A binder for this site on the DUF5076 domain-containing protein from Caulobacter has to cover greasy methionine, proline and isoleucine side chains while accommodating the charges of a nearby arginine and aspartate. These groups are spread over a helical stretch and the adjoining loops.

Target sequence: MKEQPIPDAAERDPAAMELARIWVAEHGLHCALRIGAYDETPIDEARAWGMMLADLLRHLGRGLSDYYRRDPVEVVDVLLEAIRDELATPSSPVEGGLVRTREDDQDLAHPKAH

Starting nanobody (VHH), numbered sequentially rather than by an antibody scheme: QVQLQESGGGLVQAGGSLRLSCAGSGRMSEIHFMAWFRQAPGKEREFVSSIVWRGDVTVYRDSVKGRFTIARDNAANAVYLQMNSLKPEDTAVYYCAAINIYTREMYWGQGTQVTVSS

In silico complex, binder last:
Amino acid sequence: MKEQPIPDAAERDPAAMELARIWVAEHGLHCALRIGAYDETPIDEARAWGMMLADLLRHLGRGLSDYYRRDPVEVVDVLLEAIRDELATPSSPVEGGLVRTREDDQDLAHPKAH
Amino acid sequence: QVQLQESGGGLVQAGGSLRLSCAGSGRMSEIHFMAWFRQAPGKEREFVSSIVWRGDVTVYRDSVKGRFTIARDNAANAVYLQMNSLKPEDTAVYYCAAINIYTREMYWGQGTQVTVSS
């Protein structure tokens, strides 16, 4: 099993929280996502996820541009275009790979803080 | 690590205007949203408006849309709330908030009183 290492910052910070596990398995992308982390706040979780995904995109863009020696602005533009196109016409279904994490074991229809 | 101070509250007649200011200090570079909340006597604190700290995306509570405008000035570490066409139901203590989405901590000011007389 080829698991990515825990980042040094996450090992140092006792309050670190894993947001997602993302795996290529069984010919698809499978995700375990931490949903509900903003339940005790007035923060819209979809907006918070959007900002965190933008940070991830910037990390990915820097990693790709360094590895392939490409212009970082160009790399981010390519990433955004591919995301937009795939969302408009998905080639892969979202199934089986999503896991919701709740603070208790109950499957609640409506979280209390949203 | 972030400190917020509101100002600009006061007494105003219905139909009048006020501009609230919120001055931030400390680690403002780590902040993702700035927001205004309000709390009337005997009621729960409620969301009024928010803005992305380094962008132009704004959100307004439905009851204030078209009357209130949130704005930011990152050079001054400040956020503002322009309140026009004030109504008695806008009477509340208004709180400035700063939000870091990674820590999920909210930093709050001490509040400024807005009183709208009929």

Every structure here is modelled, and every effect on binding is a computed judgement of that interface, not a measurement. Replacements are always in the binder, and each trial is made on and compared with the template, the best design so far.

Trial 1, F33W in CDR1, is predicted to leave binding about the same. The phenylalanine lies against target R47 and M51, and the larger indole also reaches I43 and A48. Binder S50 loses its hydrogen bond to R47, which may offset the gain. F33 stays.

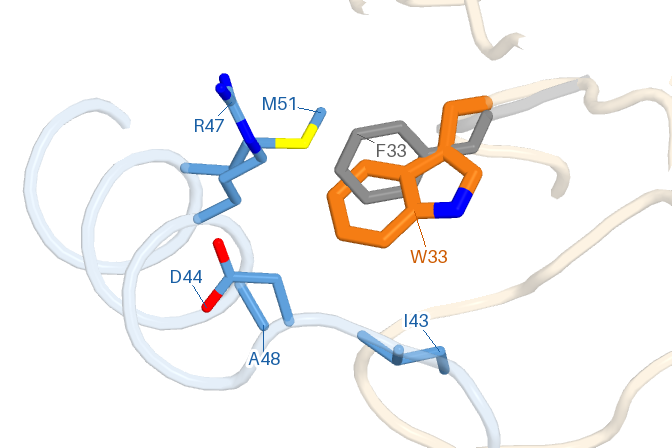
F33W near target I43, R47, A48 and M51, with the old side chain gray, the new one orange and target residues blue. Only one of the repeated predictions is pictured each time, with dashes for its possible hydrogen bonds; the text follows the consensus of the predictions, so the two can differ.

In trial 2, I99F in CDR3 is predicted to strengthen binding. Isoleucine meets only target I43, whereas the ring spans Y38, T41 and I43. Broader cover of this loop seems to outweigh binder Y102 no longer resting against target D55. I99F enters the template.

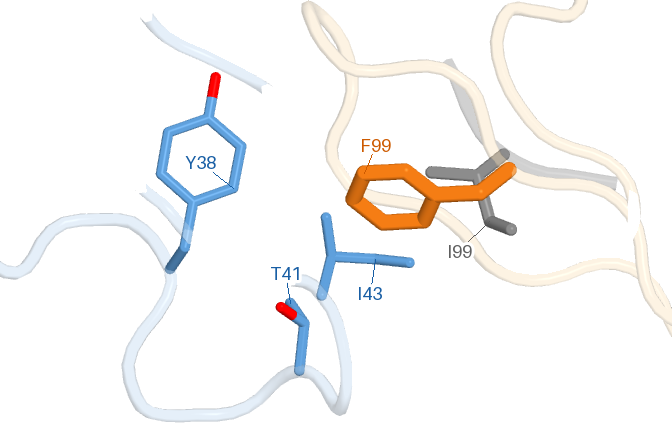
I99F beside target Y38, T41 and I43.

Trial 3 makes F33E, and predicted binding weakens. Glutamate forms a salt bridge with target R47 but gives up the ring's nonpolar contact with I43, R47 and M51, and the hydrogen bond from binder S50 goes too. The ion pair apparently does not repay these losses here. F33 is kept.

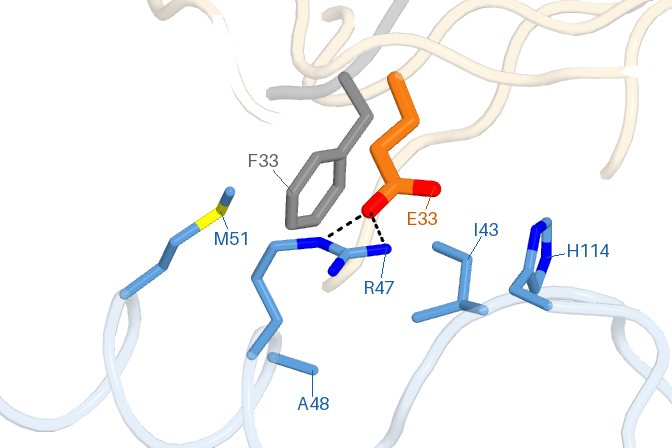
F33E with target I43, R47 and M51.

Trial 4, F99M+I101L in CDR3, is predicted to weaken binding greatly. In the template, F99 covers the target loop, while I101 sits against target A48, M51 and M52 and hydrogen-bonds to Y38 through the backbone. Both replacements are hydrophobic, so shape may matter, but the variant has no reliable docked arrangement and neither can be singled out. Both are dropped.

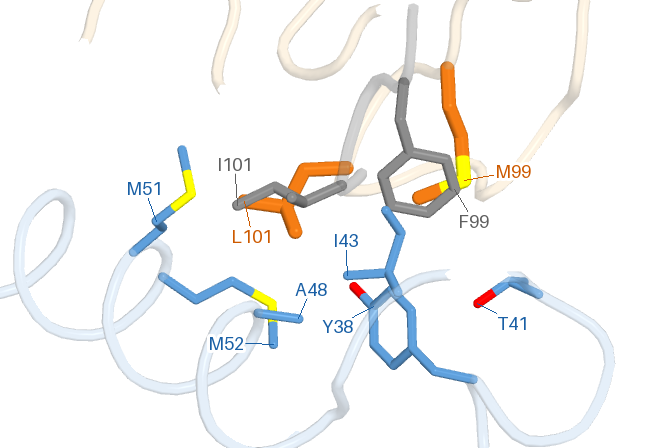
F99M+I101L among target Y38, I43, M51 and M52.

With M106Y in CDR3, trial 5 gives much weaker predicted binding. Methionine rests on target P42, while the tyrosine only grazes T41, P42 and I43. The nanobody shifts, picking up contacts elsewhere but losing the bond from its S50 to target R47. The ring seems to seat poorly in this template, which keeps M106.

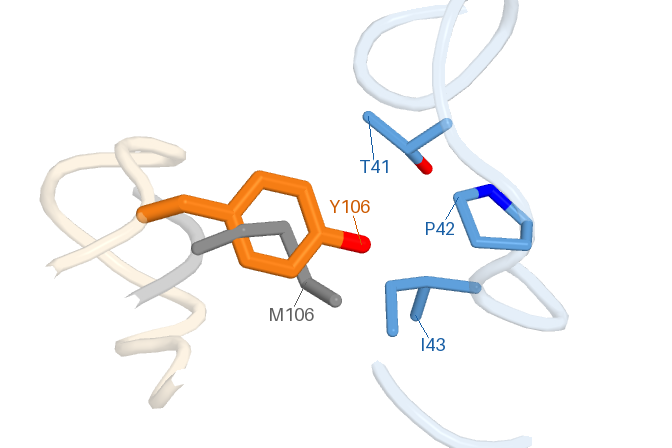
M106Y by target T41, P42 and I43.

Trial 6 combines S50F in CDR2 with I101N+Y102F in CDR3 and is predicted to weaken binding severely. The replacements remove the hydroxyls that bond to target R47 and D55 and put a polar amide where I101 meets the target methionines. Any of these could hurt, and no dependable complex emerges to distinguish them. None is kept.

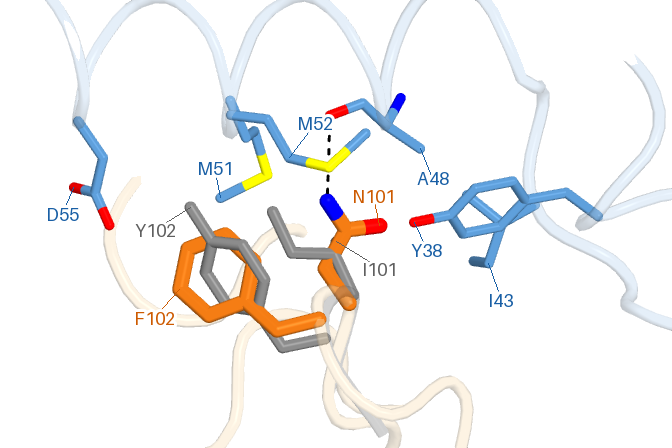
I101N+Y102F near target A48, M51, M52 and D55.

For trial 7, V57S+E105K, the prediction is stronger binding. In CDR2, valine only brushes target R47, whereas S57 makes a backbone hydrogen bond with it, and binder V59 now leans on the same arginine. Position 105 in CDR3 has no lasting target contact before or after. The contacts point to S57, though the charge reversal could also contribute. Both join the template.

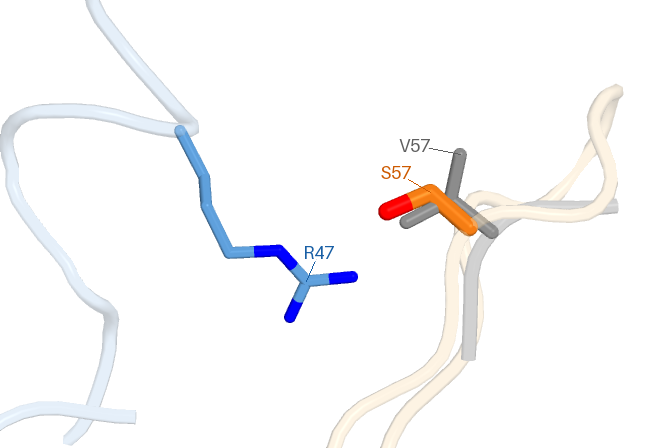
V57S next to target R47.

Trial 8, V59N+Y102K+R104M, is predicted to weaken binding sharply. It replaces the valine on target R47, the tyrosine on M52 and D55, and the CDR3 arginine that lies along Y38 and bonds to the backbone of target A37. Lysine could in principle pair with D55, but the model finds no convincing placement, leaving the cause unresolved. The template stands.

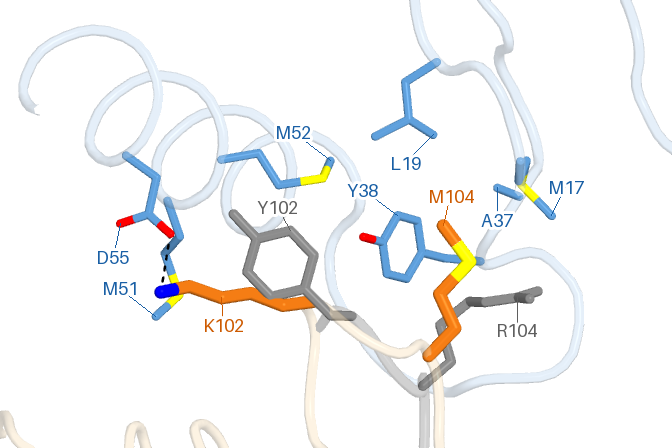
Y102K+R104M with target A37, Y38, M52 and D55.

In trial 9, F33E+V52A is predicted to make binding much weaker. E33 again trades the ring's packing for a salt bridge to target R47. Alanine at CDR2 position 52, like valine, hardly reaches R47 or M51, so plausibly nothing makes up for the missing ring. Binder S57 gains a bond to R47 as S50 loses one. The pair is discarded.

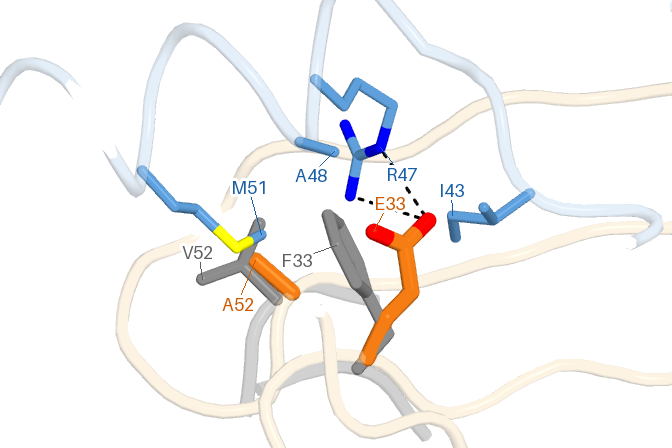
F33E+V52A near target I43, R47 and M51.

Predicted binding also falls steeply with F33T, trial 10. Threonine makes only glancing contact with target R47 and M51 and misses I43. It offers neither a broad surface nor a negative charge, which may explain the size of the loss. F33 remains.

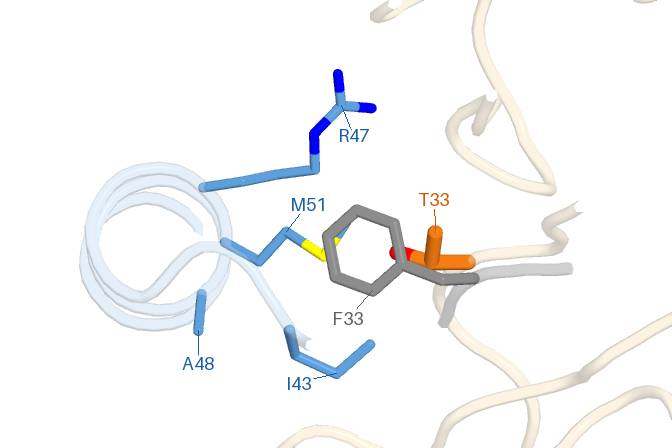
F33T beside target I43, R47 and M51.

Trial 11 tries F33E alone on the current template and is predicted to weaken binding. Glutamate pairs with target R47 and this time touches M51, but the ring's contacts with I43 and R47 go. Binder H32 leaves M51, and S50 lets go of R47. Gains at binder S57, M106 and W108 appear insufficient, and the template is unchanged.

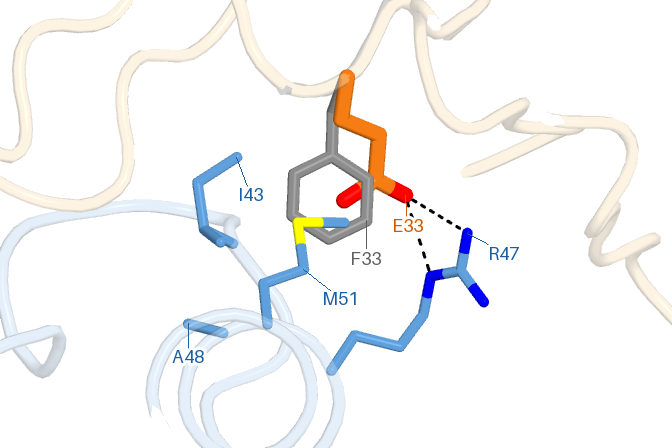
F33E facing target I43, R47 and M51.

S50Y, in trial 12, lowers predicted binding. Serine's hydrogen bond to target R47 gives way to ring contact with I43. Binder V59 comes off R47, and S57 swaps its backbone bond to it for a side-chain one. The bulky ring probably disturbs how CDR2 holds the arginine, so S50 stays.

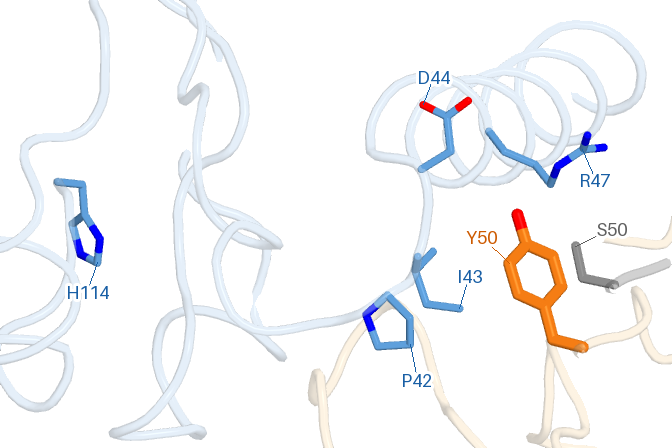
S50Y near target P42, I43 and R47.

Trial 13, H32Y+F33Y+Y102N, is predicted to weaken binding drastically. It alters both CDR1 residues lying on target M51 and removes the CDR3 ring from target M52. Without a trustworthy model of the complex, the loss cannot be assigned to any one replacement. All are dropped.

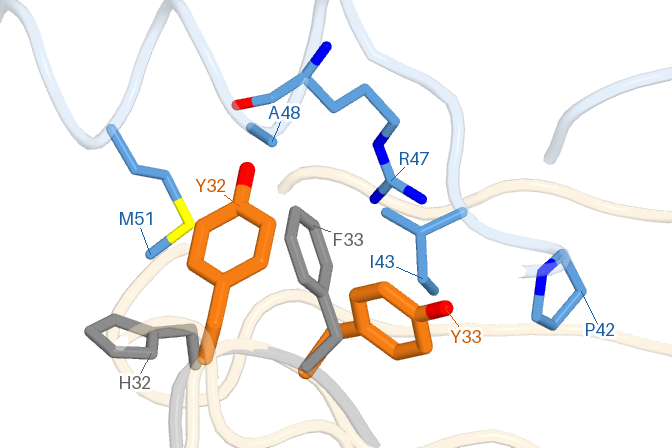
H32Y+F33Y, laid onto the earlier design's pose, with target I43, R47 and M51.

Trial 14 makes Y102V, and predicted binding is far weaker. Tyrosine covers target M52 and donates a hydrogen bond to D55. Valine, short and nonpolar, holds no persistent contact with the target. Y102 is retained.

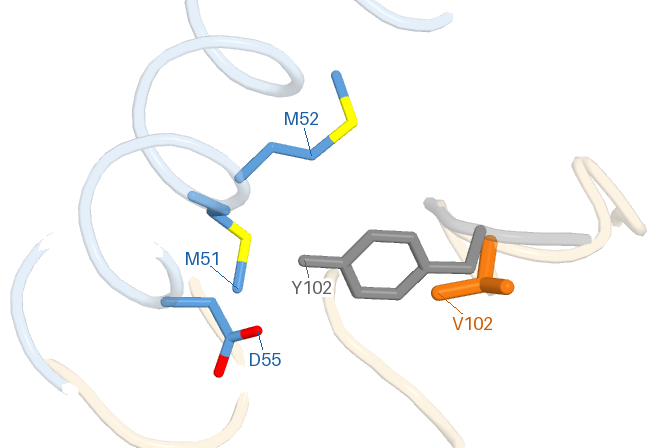
Y102V by target M51, M52 and D55.

In trial 15, Y102F is predicted to weaken binding, though less than valine. The ring still covers target M52, but the bond to D55 disappears with the hydroxyl, and binder I101 slips off M52. Together these two trials suggest that ring and hydroxyl each contribute. Y102 stays.

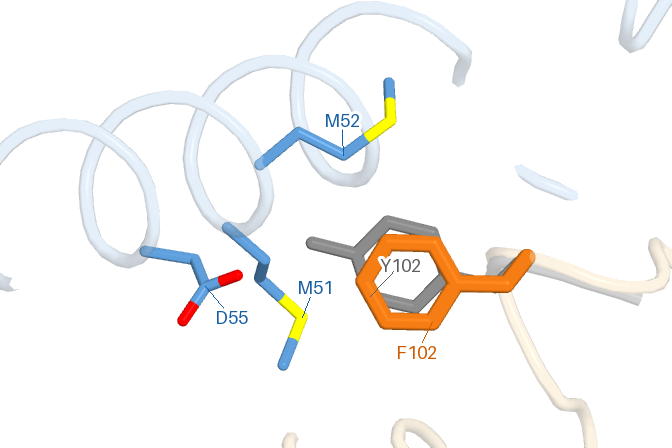
Y102F by target M51, M52 and D55.

Trial 16, F33E+V52Y+M106Y, is predicted to strengthen binding. E33 forms its salt bridge with target R47. Unlike valine, binder Y52 lies against R47 and M51 and hydrogen-bonds to the R47 backbone. Y106 now settles on target T41 and P42, while binder F99 leaves Y38 and T41 and joins W108 on P42.

F33E and M106Y each lowered predicted binding alone, so context matters. Y52 may supply the aromatic cover given up at position 33, but it is never tried alone and cannot take sole credit. All three enter the template.

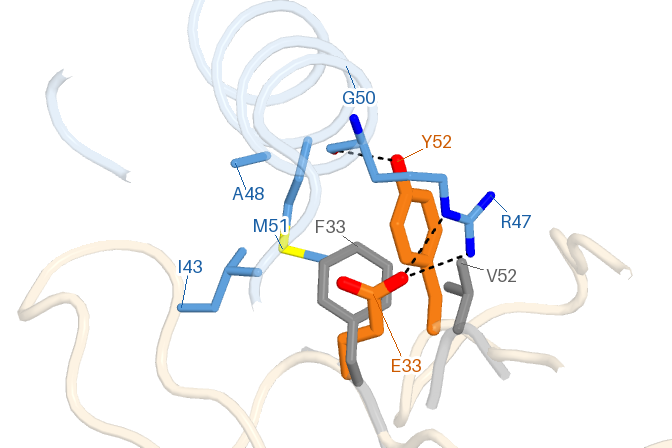
F33E+V52Y with target I43, R47 and M51.

The best design carries F33E+V52Y+V57S+I99F+E105K+M106Y. Its interface is modelled with confidence, and it is predicted to bind far more strongly than the starting nanobody.

Final sequence: QVQLQESGGGLVQAGGSLRLSCAGSGRMSEIHEMAWFRQAPGKEREFVSSIYWRGDSTVYRDSVKGRFTIARDNAANAVYLQMNSLKPEDTAVYYCAAFNIYTRKYYWGQGTQVTVSS

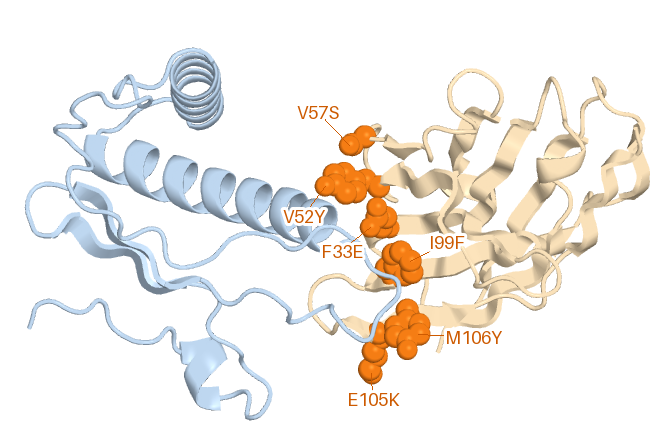
The whole final complex, with the target pale blue, the binder pale orange and side chains that differ from the start as orange spheres.

The predictions favor surrounding target R47 with both polar and nonpolar partners: a glutamate at binder position 33, a tyrosine at 52, a serine at 57 and a valine at 59. They favor an aromatic ring over R47 and M51, from position 33 or 52, and a tyrosine at 102 to serve both target M52 and D55. On the target loop around P42 and I43, they favor phenylalanine at 99, supported by framework F37 and W108. Binder I101 on the target methionines and R104 along target A37 and Y38 persist throughout, although neither is tested alone.

The changes to avoid, by these predictions, are removing the ring at 33 with nothing to take its place, shrinking 102 or stripping its hydroxyl, and adding bulk at 50. Tyrosine at 106 is favored only in company with E33 and Y52.